The target is a response regulator receiver protein from Methanomicrobiaceae: MHDKKILVVEDDAIISELIMWRLKDLGYANCKFVSSGEAAVEEARMMSPDLILMDVTLDGDLDGIDAIKEIKKFMPGVPFVYLSSHMENDIIERALETKPSGYIAKPFEDFELRMGIEIALMK

The starting binder is a 120-residue nanobody: EVQLVESGGGLVQPGGSLTLSCAASGSISNFHFMAWYRQAPGKKRELVAGILDDGRTNYMDSVKGRFTISRDNAKNSVYLQMNSLRAEDTAVYYCAALEITRSDGWEDYWGQGTLVTVSS

Here is the predicted structure of the unmutated complex.
């Protein structure tokens, strides 16, 4: 379903543009981008996304895992996929406690992004 | 240390043309993604055009058909041919690049910017 609303949360401007370009190429027209955990919580309230792509590591007071915890308070069933280059066990354990629909390591290929999104949206 | 250096900016009349160039200095591997961004006074920085190492390109809608991005992978350089320039193209243009590294994932680099002014 290419009419799905996808919220992308990434604090790196170049990586975010690459992700948004790949989403456009995959046919997702309803994408919004924010660059902080705090903005992610606000945008999720307004947009009511069908899927969140959340970078685990974000600058500021809220990391991506914290932002997901806040969003789940008002959207407990929203599917989300973490994007991260971090592989440390304690971060992975925190992320898994939030019950993500997927976890994609950066850097990733177009196929990995597509399949992660499609699987998350099927559930 | 890797530095991106832009050149080719300047003053040009509406309808004119400029070529922007950006070259990487320092010892680096191949850039996966190279791009041109611009920032006009009072506006947010925006992507103008991007190019992947396999040659795929993307353009903002307002520059399609007027601007052409190209790259030279051997020199880690990117170019922007700007034709049919308009007053609204006036901005500082920034070169940007994304390098994939084995240990750190993705690393981004920004140039200092080159001013393009379109005015009679």

The site centers on a target helix that presents Ile14, Ile15, Leu18 and Trp21, next to a loop carrying Pro107 and Phe108. Charged target residues border this hydrophobic patch, among them Asp12, Glu17, Arg22 and Asp110. Numbering is sequential along each chain and follows no antibody scheme. All structures and binding effects here are computed, and none is measured.

## Round 1: positions 50 and 108

The starting design is the first parent, the best design so far, and it takes two changes: glycine 50 to arginine and aspartate 108 to glutamate. Gly50, in CDR2, grazes target Trp21, while Asp108, in CDR3, rests on target Ile14 near Asp12.

In this variant, the predicted interaction with the target is weakened. It cannot be placed reliably on the site. Arginine may crowd Trp21, and glutamate keeps a negative charge beside Asp12, but the effects cannot be separated.

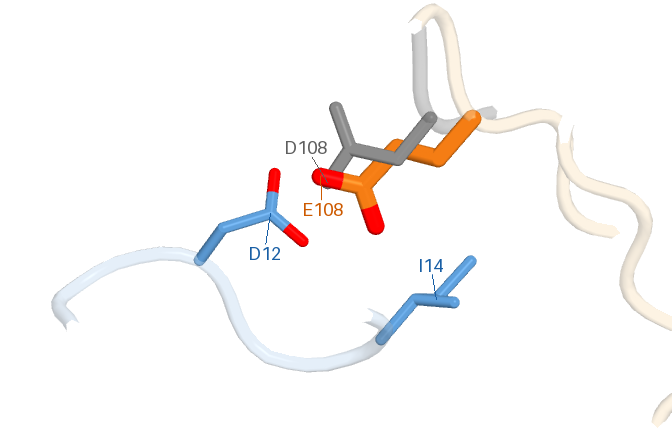
Aspartate 108 to glutamate near target Asp12 and Ile14, with the old side chain gray, the new one orange and target residues blue. Each close-up shows one of several predicted models, with close polar atoms joined by dashes; the description keeps to bonds found in a majority of the models.

## Round 2: position 106

Tryptophan 106 to methionine alters a CDR3 residue that spans target Ile15, Leu18, Pro107 and Phe108.

Introduced into the parent, it produces essentially no net change in predicted binding and is not kept. Met106 holds Ile15 and Pro107 and adds target Lys106, but loses Leu18 and Phe108. A long, flexible hydrophobic chain can apparently stand in for the ring.

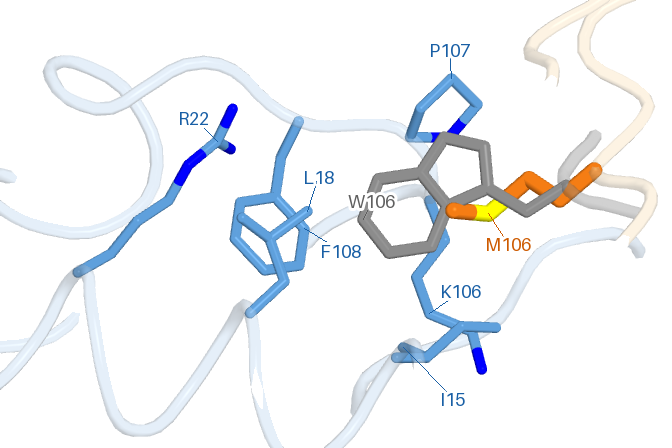
Tryptophan 106 to methionine among target Ile15, Leu18, Lys106, Pro107 and Phe108.

## Round 3: positions 33 and 96

Phenylalanine 33 to methionine in CDR1 comes with alanine 96 to arginine in CDR3. Both original residues touch target Ile14, and Phe33 also meets Trp21.

Compared with the parent, this binder shows a loss of predicted affinity, and its pose is uncertain. Forcing a large charged group against Ile14 is a plausible cause, though losing the aromatic ring could also matter.

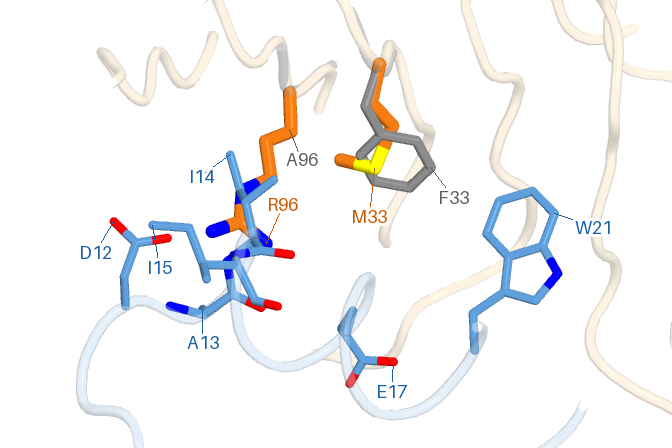
Phenylalanine 33 to methionine and alanine 96 to arginine, laid onto the parent's pose near target Ile14 and Trp21.

## Round 4: position 50

Glycine 50 to tryptophan puts the largest side chain where the binder only brushes target Trp21.

Benchmarked against the parent, the variant ranks lower for predicted binding. No dependable pose emerges. Taken with the earlier arginine, this suggests there is little room here.

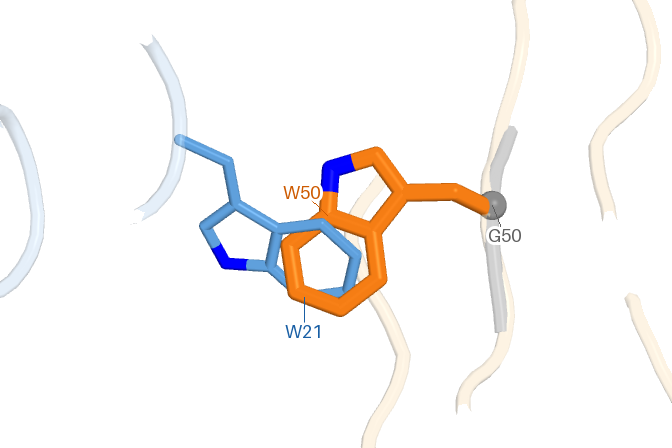
Glycine 50 to tryptophan, laid onto the parent's pose beside target Trp21.

## Round 5: position 105

Glycine 105 to glutamate adds an acidic side chain to CDR3, where the glycine makes glancing contact with target Pro107.

The variant's predicted affinity comes out far ahead, and it becomes the parent. Glu105 only skims target His86 and Pro107. Elsewhere, binder Phe33 gains target Leu18, binder Ile100 leaves Pro107, and binder Arg56 approaches the like-charged target Arg22. These contacts do not explain so large a gain; replacing a flexible glycine may steady the loop.

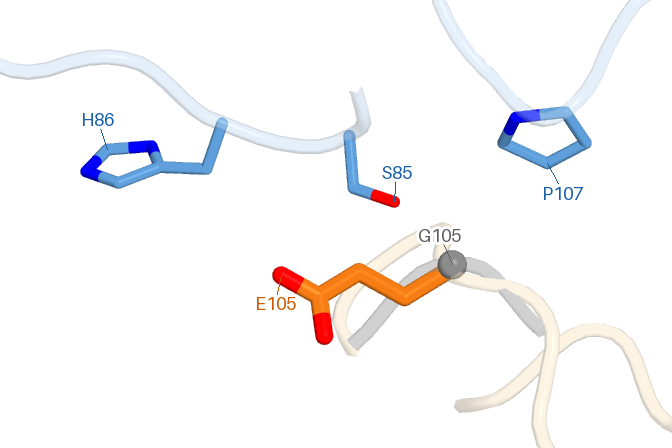
Glycine 105 to glutamate near target Ser85, His86 and Pro107.

## Round 6: position 58

Asparagine 58 to glutamine lengthens a CDR2 side chain that lies against target Trp21.

In this variant, the modelled interaction is weakened. Gln58 keeps the contact and adds a hydrogen bond to Trp21. Other contacts appear, including a salt bridge from binder Arg56 to target Asp25, while binder Phe33 loses target Leu18. The longer chain may disturb the hydrophobic packing by more than the new polar contacts repay.

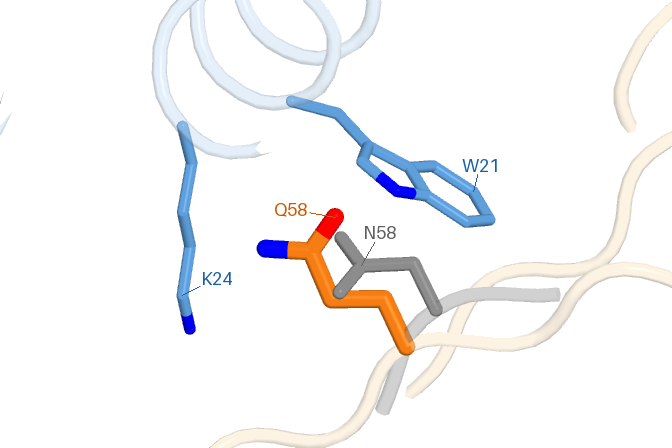
Asparagine 58 to glutamine beside target Trp21 and Lys24.

## Round 7: position 98

Leucine 98 to asparagine puts an amide in place of a CDR3 side chain that sits on target Ile14 and Ile15.

In the parent, this produces a large loss in predicted binding and leaves no reliable pose. The residues are similar in size, so the likely cost is burying a polar group against side chains that offer no hydrogen bonds.

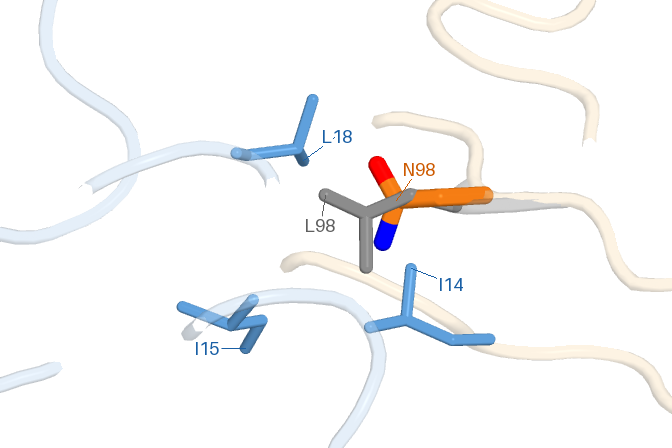
Leucine 98 to asparagine near target Ile14, Ile15 and Leu18.

## Round 8: position 52

Leucine 52 to lysine changes a CDR2 residue in contact with target Trp21 and Arg22.

Relative to the parent, this binder shows a large loss of predicted affinity. Lys52 keeps Trp21 but not Arg22, and binder Phe33 again loses target Leu18, although polar contacts form elsewhere. A positive charge is probably unwelcome on a hydrophobic surface so near Arg22.

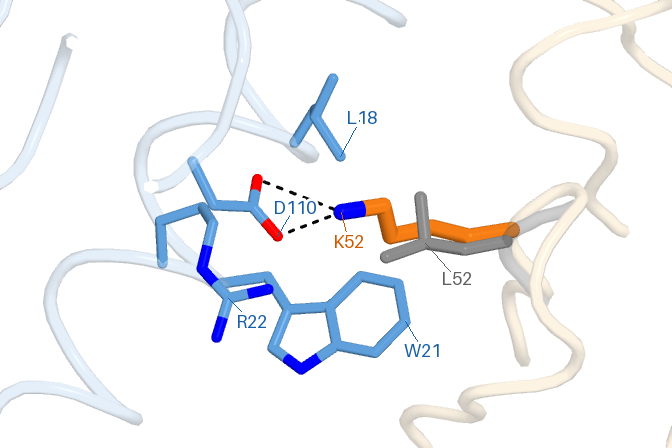
Leucine 52 to lysine among target Leu18, Trp21, Arg22 and Asp110.

## Round 9: position 106

Tryptophan 106 to isoleucine removes a ring that, in this parent, covers target Ile15, Leu18, Lys106, Pro107 and Phe108.

Against the parent, the variant ranks far lower for predicted binding, and its placement is uncertain. Since methionine is tolerated in the starting design, reach may be what matters: short, branched isoleucine probably cannot bridge the target's helix and loop.

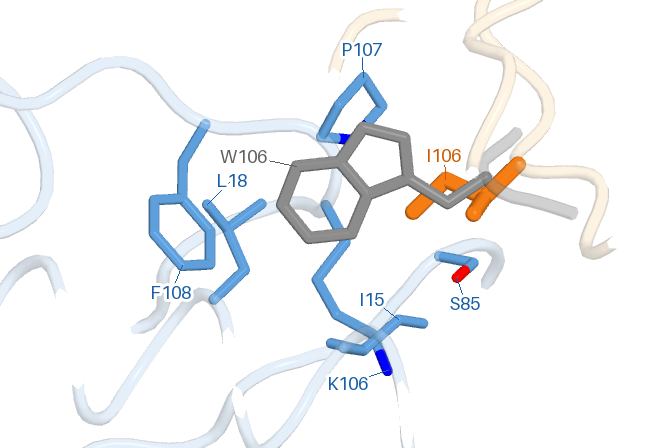
Tryptophan 106 to isoleucine among target Ile15, Leu18, Lys106, Pro107 and Phe108.

## Round 10: positions 50 and 56

Glycine 50 to lysine is paired with arginine 56 to histidine, both in CDR2. Gly50 lies at the edge of target Trp21. Arg56 leans on that ring and forms a salt bridge with target Asp110, close to Arg22.

Predicted affinity comes out far behind the parent's, with no trustworthy pose. Again a large residue at position 50 accompanies a loss, though removing the salt bridge may contribute.

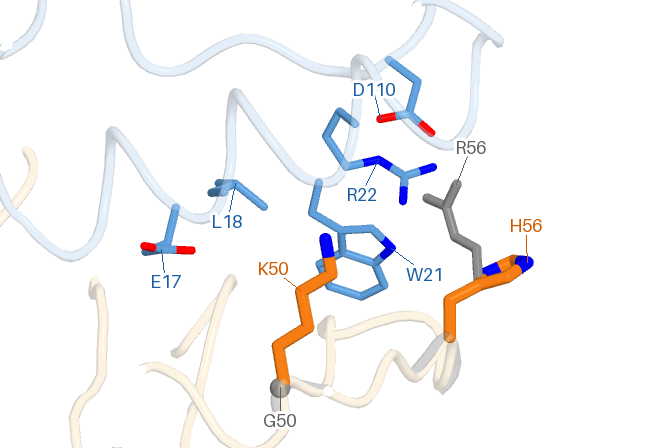
Glycine 50 to lysine and arginine 56 to histidine, laid onto the parent's pose near target Trp21, Arg22 and Asp110.

## Round 11: position 108

Aspartate 108 to serine makes a CDR3 residue smaller and neutral where it touches target Ile14 and lies near Asp12.

The predicted interaction is strengthened, and this variant becomes the parent. Ser108 keeps Ile14 and hydrogen-bonds to Asp12, while binder Ile100 regains target Pro107. The gain probably comes from exchanging repulsion between two carboxylates for a favorable polar contact.

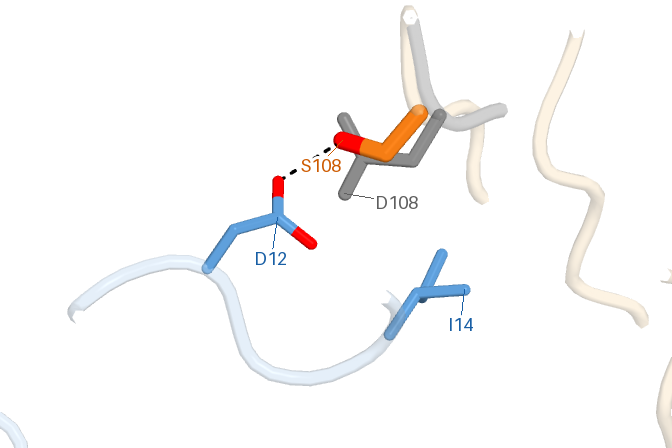
Aspartate 108 to serine beside target Asp12 and Ile14.

## Round 12: positions 52 and 105

Leucine 52 to phenylalanine comes with glutamate 105 to threonine. In this parent, Leu52 touches target Trp21, and Glu105 lies against target His86 and hydrogen-bonds to it.

Together they produce a large loss in predicted binding. Phe52 trades Trp21 for target Leu18 and Arg22, and Thr105 loses His86 and only grazes Pro107. Binder Arg56 and Ile100 also come off Trp21 and Pro107, respectively. Either the bulkier ring or the missing glutamate could be responsible.

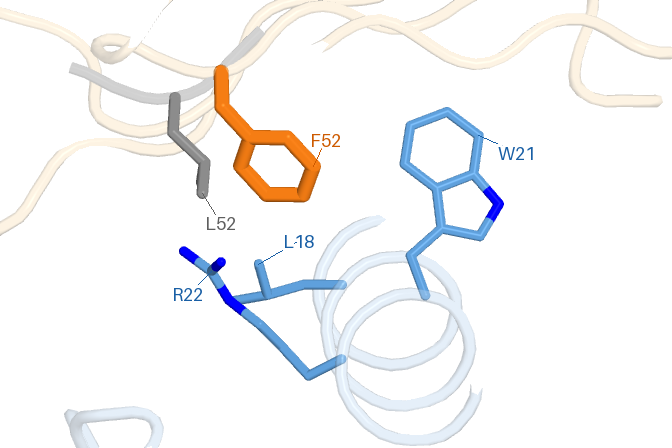
Leucine 52 to phenylalanine near target Leu18, Trp21 and Arg22.

## Round 13: positions 33 and 98

Phenylalanine 33 to tyrosine is combined with leucine 98 to isoleucine. Phe33 contacts target Ile14, Leu18 and Trp21, and Leu98 contacts target Ile14 and Ile15.

Compared with the parent, this binder shows a gain in predicted affinity, and both changes are carried forward. Tyr33 keeps the same partners, while Ile98 adds Leu18. Fuller packing along the helix may explain the gain, but neither change is tested alone.

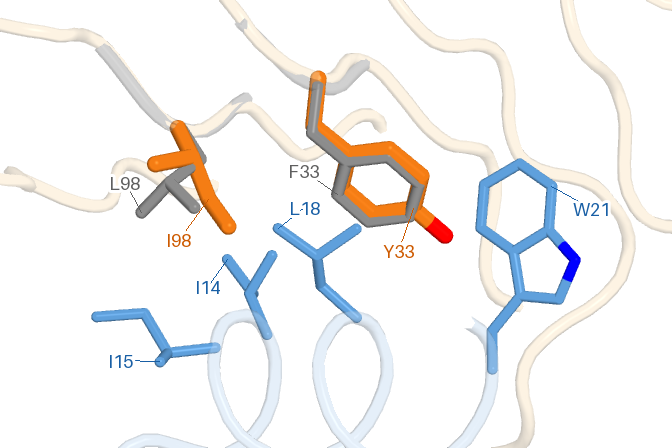
Phenylalanine 33 to tyrosine and leucine 98 to isoleucine with target Ile14, Ile15, Leu18 and Trp21.

## Round 14: positions 56 and 58

Arginine 56 to serine and asparagine 58 to arginine move a positive charge along CDR2. Both original residues touch target Trp21, and Arg56 pairs with target Asp110 near Arg22.

Set against the parent, the variant ranks lower for predicted binding. Both new residues still meet Trp21, and Arg58 forms a salt bridge with target Glu17. That bridge may not replace the one lost at Asp110, or position 58 may disfavor longer chains, as glutamine suggests.

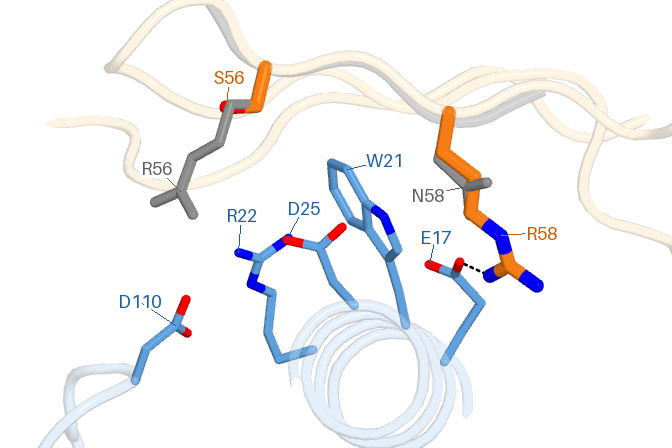
Arginine 56 to serine and asparagine 58 to arginine near target Glu17, Trp21, Arg22 and Asp110.

## Round 15: position 100

Isoleucine 100 to valine trims one carbon from a CDR3 residue resting on target Pro107.

Predicted affinity comes out about even, and the parent stays. Val100 makes only faint contact with Pro107, which suggests that this packing contributes little.

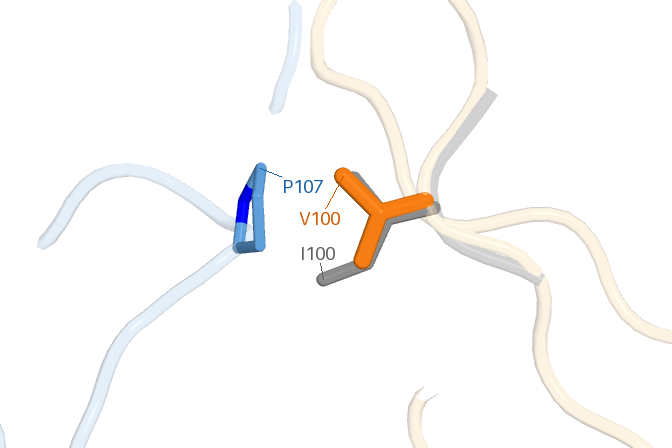
Isoleucine 100 to valine beside target Pro107.

## What the predictions favor

The best design is the round 13 variant, which carries Tyr33, Ile98, Glu105 and Ser108 and ranks far above the start for predicted binding: EVQLVESGGGLVQPGGSLTLSCAASGSISNFHYMAWYRQAPGKKRELVAGILDDGRTNYMDSVKGRFTISRDNAKNSVYLQMNSLRAEDTAVYYCAAIEITRSDEWESYWGQGTLVTVSS

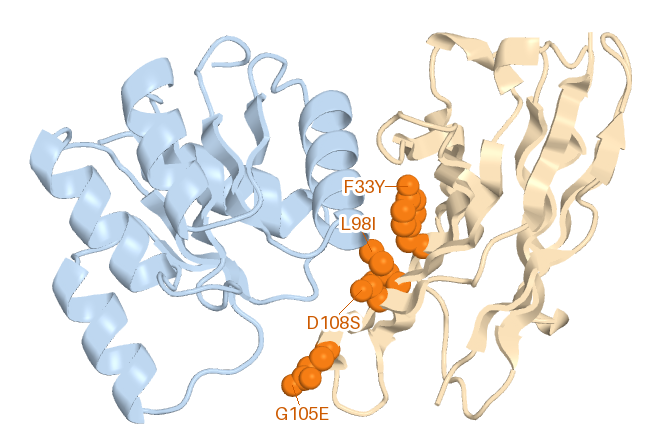
The whole final complex, with the target pale blue, the binder pale orange and side chains that differ from the start as orange spheres.

Its confidently modelled interface has a hydrophobic center. The predictions favor an aromatic residue at binder position 33 and an aliphatic one at 98, together covering target Ile14, Ile15, Leu18 and Trp21. Position 106 suits a hydrophobic side chain long enough to join the helix to the Pro107 loop, either tryptophan or, in the starting design, methionine. Around target Trp21, the preferred binder residues are Leu52, Asn58 and Arg56, the last paired with target Asp110.

At the rim, the predictions favor a small neutral hydrogen-bonding residue at binder position 108, facing target Asp12, and glutamate at 105, although its contact with target His86 varies between models. Position 100 accepts isoleucine or valine.

They disfavor large side chains at binder position 50, lysine at 52, longer residues at 58, a polar group at 98 and a short branched residue at 106. Phenylalanine at 52 and arginine at 96 are also best avoided, though that evidence comes only from paired changes.